How can an antibody grip a surface where nonpolar side chains lie among charges of both signs and exposed loop backbone? That is the problem posed by this site on HicA, the toxin of a Corynebacterium toxin-antitoxin pair.

The target sequence: MTRGFPTCSYKKIERIVRKYAGDPLRCNGSHCTYESPLNGKRFTLPKRAKDFKTHTVRKILVKDLGLSVEQAIQEVS

The starting antibody Fv: VH: EVQLVQSGAEVKKPGSSVKVSCKASGYTEPYLIFHWVRQAPGQGLEWIGEIVFQTDYIKYNQKFKDRATLTVDKSTSTAYMELSSLRSEDTAVYYCARLKFNYPGNYFDVWGQGTLVTVSS VL: DIQMTQSPSSVSASVGDRVTITCKASQSIRTRLAWYQQKPGKSPKLLIYKAGNLASGVPSRFSDSGSGTDFTLTISSLQPEDFATYFCQQYLDQPWTFGGGTKVEIK

The predicted pose of the binder on its target:
Amino acid sequence: MTRGFPTCSYKKIERIVRKYAGDPLRCNGSHCTYESPLNGKRFTLPKRAKDFKTHTVRKILVKDLGLSVEQAIQEVS
Amino acid sequence: EVQLVQSGAEVKKPGSSVKVSCKASGYTEPYLIFHWVRQAPGQGLEWIGEIVFQTDYIKYNQKFKDRATLTVDKSTSTAYMELSSLRSEDTAVYYCARLKFNYPGNYFDVWGQGTLVTVSS
Amino acid sequence: DIQMTQSPSSVSASVGDRVTITCKASQSIRTRLAWYQQKPGKSPKLLIYKAGNLASGVPSRFSDSGSGTDFTLTISSLQPEDFATYFCQQYLDQPWTFGGGTKVEIK
């Protein structure tokens, strides 16, 4: 779980998400919705000051965005 | 540089099937997404569907979901589009295209040369 | 489905002319629009992506403007190699849809 996945700032996660999904479909306040071309999933990324915890980083990059665990670790390292 | 090379033209009878290939070379990205688009003579472009080469994730345009089948062969870096129950209105040039991952947006930056499929009795 | 309405369907022009092509989306697509050029017998070629970004190798005489629903492709001074058909495409929501095309012909 924590092995290989750091905590990450919103800015770093947003950069990775945009690299694969591009600009968000829409934003409502601090919440922007993306669609990943890798799995067709839509998910919301909340803008926040606190870093995302390791579990949340993994969920966003692997479950939501559709990266393999290996690729997701490479992106955050 | 990325290249997409498609199989040659085909002449088919109504009710038959066609399978068009698209071989990719020169890519370095971790993910390659093939899209299929067709263009009937004198007509605009119509999106058929997409397949993610690495994961086999597939999405079809609802218009084609019952007749189109997208597959990949990872050993040859080749994507396939099969269209069954062919009709005369399926006569078109069929293109494969690569989705370019790009901040701030994604688009089709590389296209195959096209494969003419003619459906006639 | 997001409908893309392109106009005019054709234009007759001379070398050196300024050519303007419009594309209208049935709902906002923000900036998720691309422009393609297609010459007879050839596959489409990307010109502009995310409204305003020229693809590699595309001459600076090509430009676009717009966001939301109304978009314009401009060729500032038409060259012989620019006689082709031009398509817009939205990539906000699937199915991906294209404009009907604008054929730029020699006058």

The structures are computed, as is every judgment that a swap strengthens, weakens or preserves binding; nothing is measured. Binder residues are marked HC (heavy chain) or LC (light chain) and numbered sequentially along each chain. Unmarked residues belong to the target.

The starting design is the current lead, and its HC Y103, in CDR-H3, only grazes R18 and D23. Does swapping Y to L at HC position 103 make a poorer binder?

Result: No, it is predicted to be equivalent, and the lead stands. Leucine finds no steady partner, suggesting that the ring contributes little.

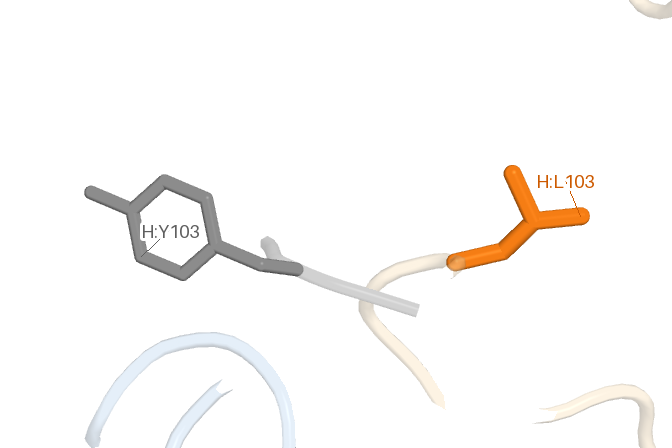
Y to L at HC position 103, with the old binder overlaid on the new pose, the old side chain gray and the new orange; target residues, blue in close-ups, are too distant to appear here. The close-ups each come from a single predicted structure, whose polar contacts are dashed; the discussion ignores those that don't recur across predictions.

In CDR-H2, HC Y57 lies against L38, N39 and G40. With Y to F at HC position 57, which way does binding move, if at all?

Result: Predicted binding holds level, and tyrosine stays. Phenylalanine covers the same residues, so the hydroxyl seems dispensable. New contacts elsewhere, including a salt bridge from HC K59 to E35, bring no evident benefit.

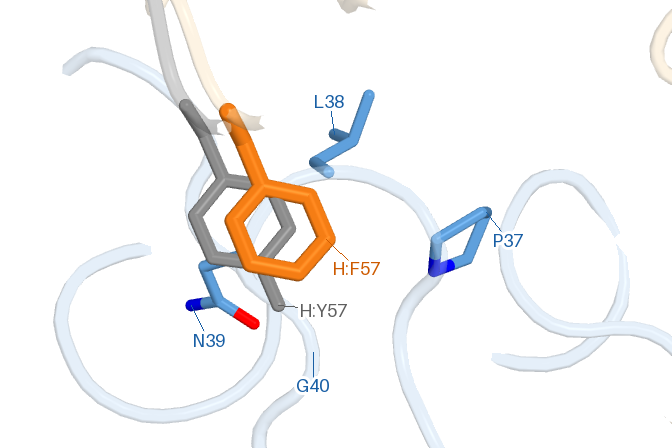
Y to F at HC position 57, beside target P37, L38, N39 and G40.

LC L92, in CDR-L3, brushes L25 and E35. What is the effect of L to Y at LC position 92?

Result: Positive, by prediction, and this variant becomes the current lead. Tyrosine rests on L25, while LC K50 settles against D23. The longer side chain may help by closing a gap in this particular design.

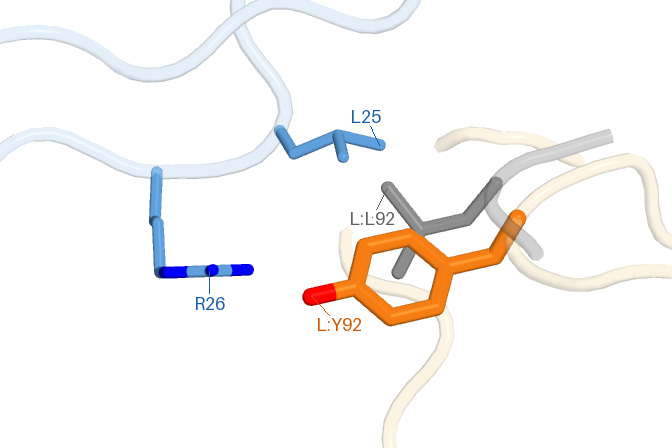
L to Y at LC position 92, beside target L25 and R26.

HC Y31, in CDR-H1, nestles among Y20, L38, L67 and Q71 and hydrogen-bonds to the S68 backbone. Does Y to H at HC position 31 weaken binding?

Result: Yes, predicted binding is far poorer. Histidine keeps Y20, L38 and Q71, hydrogen-bonding to the last, but loses L67 and S68. The smaller, more polar ring probably cannot span this pocket.

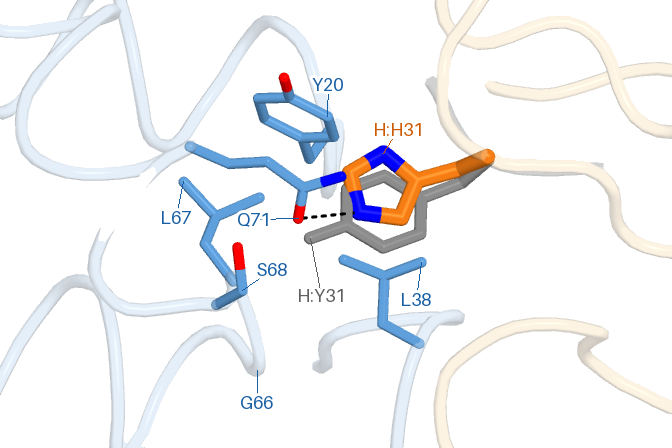
Y to H at HC position 31, among target Y20, L38, L67, S68 and Q71.

HC V52, in CDR-H2, presses against L38. In which direction, if any, does V to P at HC position 52 send binding?

Result: Steeply downward in the prediction. Proline only skims P37 and L38, and other contacts disappear: HC L99 with P37, HC P104 with D23, and LC R32 with L25. Its constrained backbone may distort the loop and unsettle the wider fit.

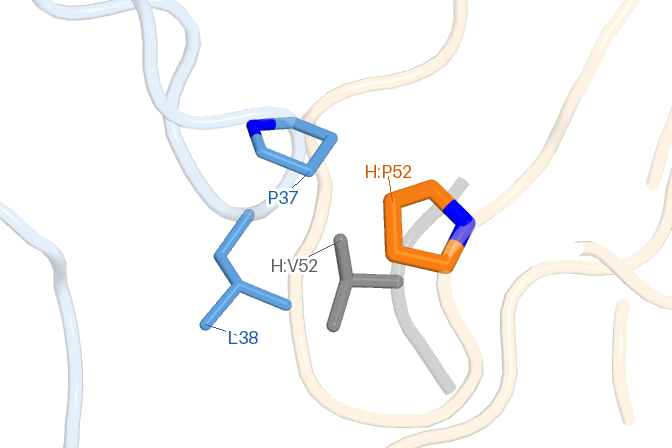
V to P at HC position 52, beside target P37 and L38.

The current lead retains HC Y31, reaching past Y20 and L38 to L67, S68 and Q71. What effect does Y to P at HC position 31 have?

Result: Strongly negative, as modelled. Proline touches only Y20 and L38, the binder shifts, and HC P30, HC L99 and HC Y103 lose packing. Removing the ring probably empties much of the pocket.

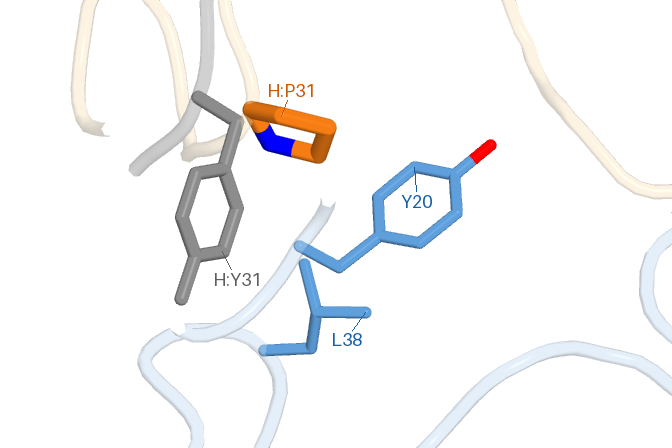
Y to P at HC position 31, near target Y20 and L38, with the old binder overlaid on the new pose.

In the current lead, HC Y103 leans on R18 and D23 and hydrogen-bonds to R18. Is the variant with Y to D at HC position 103 a poorer binder?

Result: No, it is predicted to bind better and takes the lead. Aspartate lies against R18 and forms a salt bridge with it, while LC R32 gains one with D23. Since leucine here makes no difference, the benefit likely comes from adding charge rather than shedding the ring.

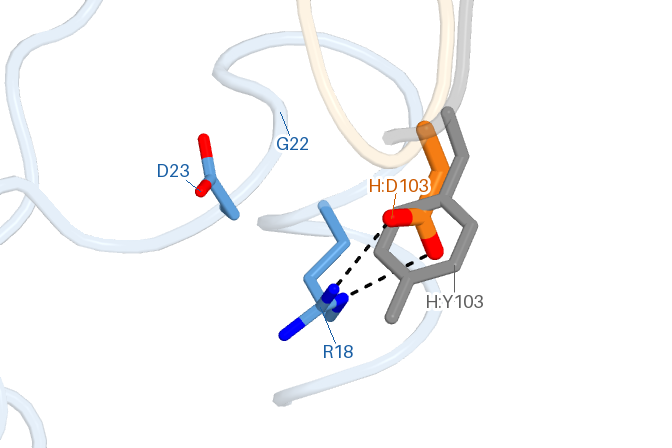
Y to D at HC position 103, beside target R18, G22 and D23.

HC P104 touches D23, and their backbones share a hydrogen bond. LC R32, in CDR-L1, engages both the backbone and charge of D23 and rests on L25. Where does binding go with P to Y at HC position 104 plus R to N at LC position 32?

Result: Computed binding falls sharply. Tyrosine has no steady contact, asparagine scarcely reaches D23, and HC D103 loses its packing against R18. A loosened hold on D23 is a plausible cause, though neither swap can be blamed alone.

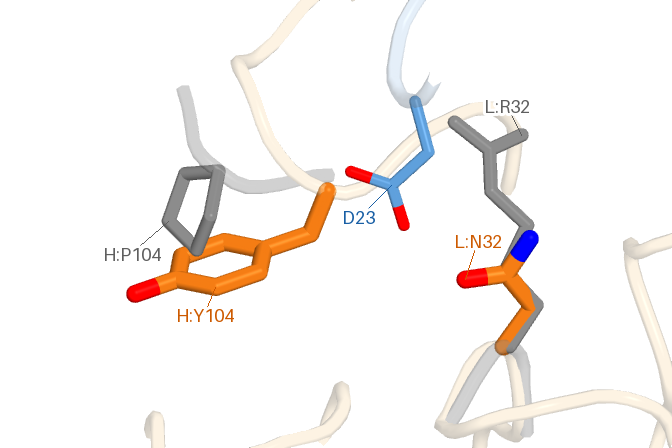
R to N at LC position 32 and P to Y at HC position 104, near target D23, with the old binder overlaid on the new pose.

HC F101, in CDR-H3, contacts Y20, P37 and L38, while LC Q94, in CDR-L3, has no steady partner. What is the effect of F to L at HC position 101 together with Q to K at LC position 94?

Result: Positive in the prediction, and both swaps enter the current lead. Leucine keeps Y20 and P37 but releases L38, and lysine brushes E35. Charge attraction may help, but the contacts do not clearly explain the gain or apportion it.

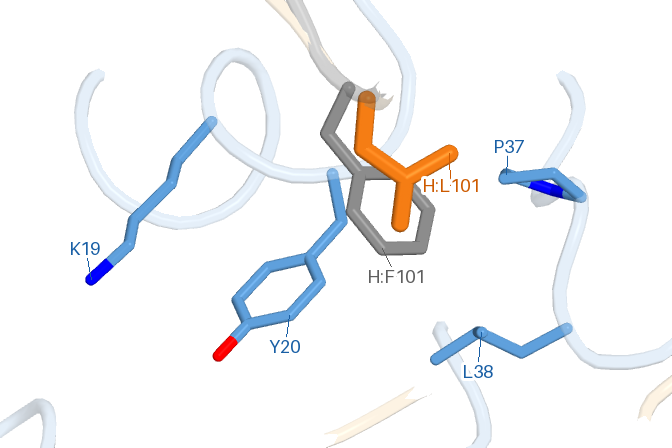
F to L at HC position 101, among target K19, Y20, P37 and L38.

HC Y31 still fills its pocket, and HC P104 bonds to the D23 backbone. Does Y to V at HC position 31 with P to S at HC position 104 give a poorer binder?

Result: Yes, it is predicted to be poorer. Valine retains only L38, serine grazes G22 and D23, and the salt bridge from HC D103 to R18 breaks. Either the underfilled pocket or a looser CDR-H3 could be responsible.

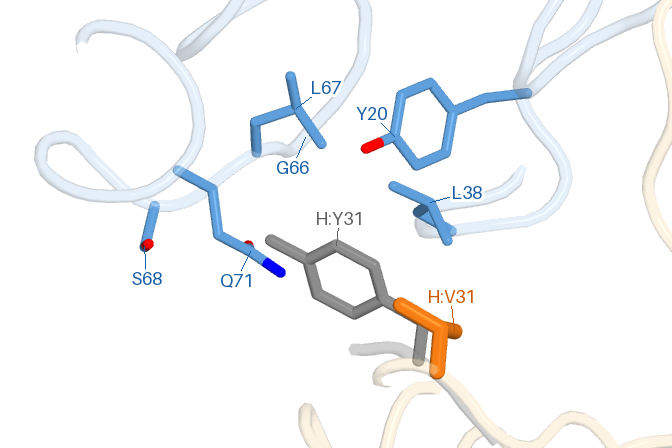
Y to V at HC position 31, with target Y20, L38, L67, S68 and Q71.

LC R30, in CDR-L1, hydrogen-bonds to the L25 backbone and lies along R26. Which way, if either, does R to N at LC position 30 move binding?

Result: Neither way, as computed, so the lead stands. Asparagine preserves the backbone bond, while LC R32 trades its D23 salt bridge for a bond to the A21 backbone. The R26 contact appears expendable.

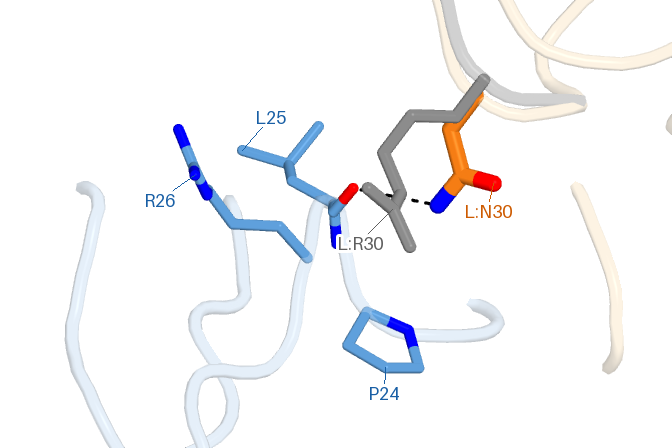
R to N at LC position 30, beside target P24, L25 and R26.

HC P30, in CDR-H1, sits against Q71. What does P to L at HC position 30 do to binding?

Result: Neutral is the prediction, and proline stays. Leucine also meets Q71, though HC Y31 loses touch with it. Either nonpolar side chain seems adequate.

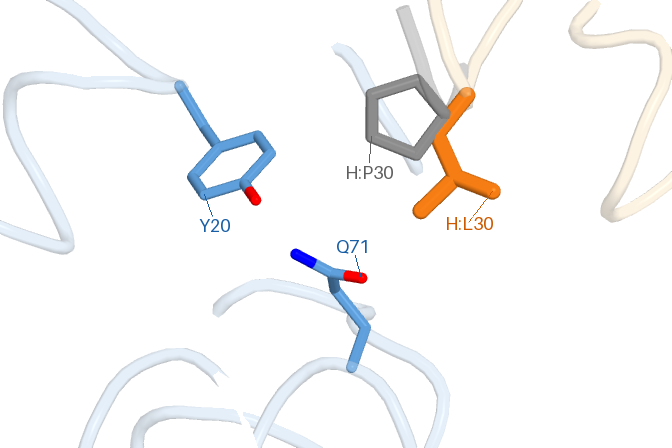
P to L at HC position 30, beside target Y20 and Q71.

The current lead still has LC R30 against L25 and R26. Is binding poorer after R to G at LC position 30?

Result: No, modelled binding is equivalent, and the lead is unchanged. Glycine makes no lasting contact, implying that even the backbone bond kept by asparagine adds little.

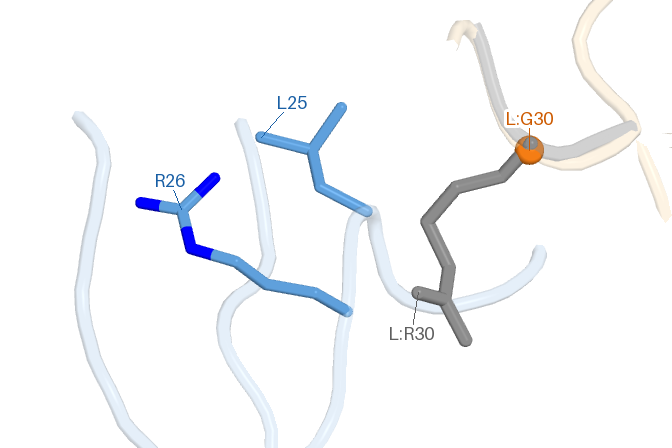
R to G at LC position 30, near target L25 and R26.

HC L101 rests on Y20 and P37. What is the direction of any change after L to T at HC position 101?

Result: No change is predicted, and leucine stays. Threonine keeps Y20 and hydrogen-bonds to the K19 backbone, while HC I33 gains contact with L38. These may offset the loss of P37.

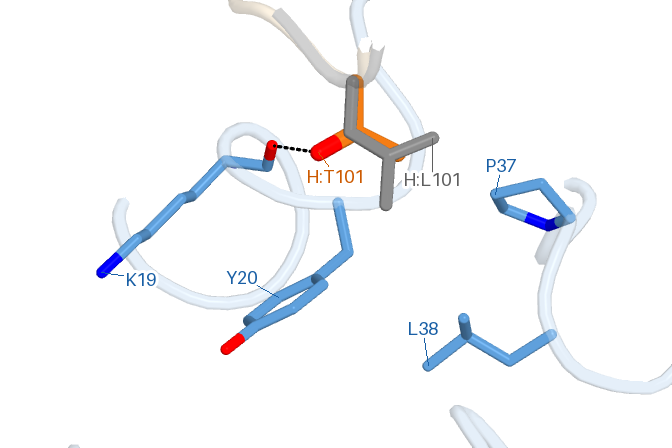
L to T at HC position 101, among target K19, Y20, P37 and L38.

LC Y92 now touches L25, hydrogen-bonds to R26 and uses its own backbone to bond with R42. What is the effect of reverting Y to L at LC position 92?

Result: Neutral, by prediction, and tyrosine remains. Leucine loses R26 but holds L25 and R42. Tyrosine's earlier advantage seems to depend on context, perhaps because leucine now reaches L25 properly.

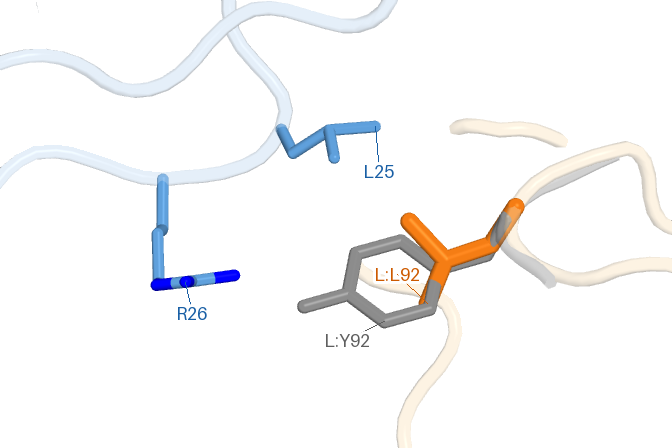
Y to L at LC position 92, beside target L25 and R26.

The best design overall, predicted to bind far better than the start, combines Y to D at HC position 103, F to L at HC position 101, L to Y at LC position 92 and Q to K at LC position 94.

Its sequence: VH: EVQLVQSGAEVKKPGSSVKVSCKASGYTEPYLIFHWVRQAPGQGLEWIGEIVFQTDYIKYNQKFKDRATLTVDKSTSTAYMELSSLRSEDTAVYYCARLKLNDPGNYFDVWGQGTLVTVSS VL: DIQMTQSPSSVSASVGDRVTITCKASQSIRTRLAWYQQKPGKSPKLLIYKAGNLASGVPSRFSDSGSGTDFTLTISSLQPEDFATYFCQQYYDKPWTFGGGTKVEIK

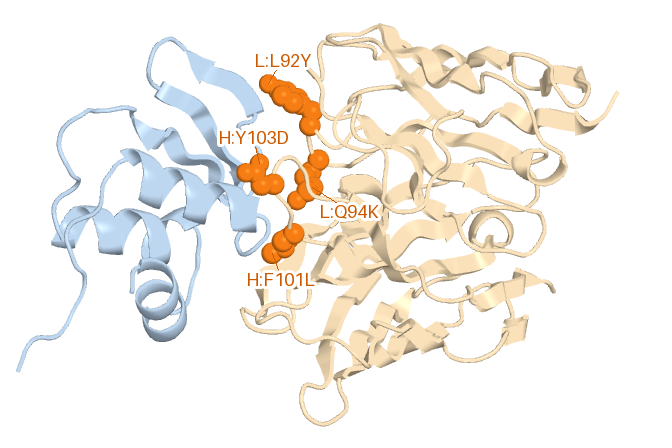
The final complex, with the target pale blue, the binder pale orange and side chains that differ from the start as orange spheres.

The predictions favor a binder that covers the nonpolar patch of Y20, P37 and L38 and answers the charges beside it. On the patch, they prefer tyrosine at HC 31, long enough to reach L67 and S68, and valine over proline at HC 52. Tyrosine or phenylalanine serves at HC 57, and leucine or threonine at HC 101. Among the charges, they favor aspartate at HC 103 facing R18, with HC P104 and LC R32 kept together around D23. HC 30, LC 30 and, in the final setting, LC 92 tolerate the alternatives tried. The changes to avoid are shrinking HC 31, putting proline at HC 31 or HC 52, and giving up the joint hold on D23.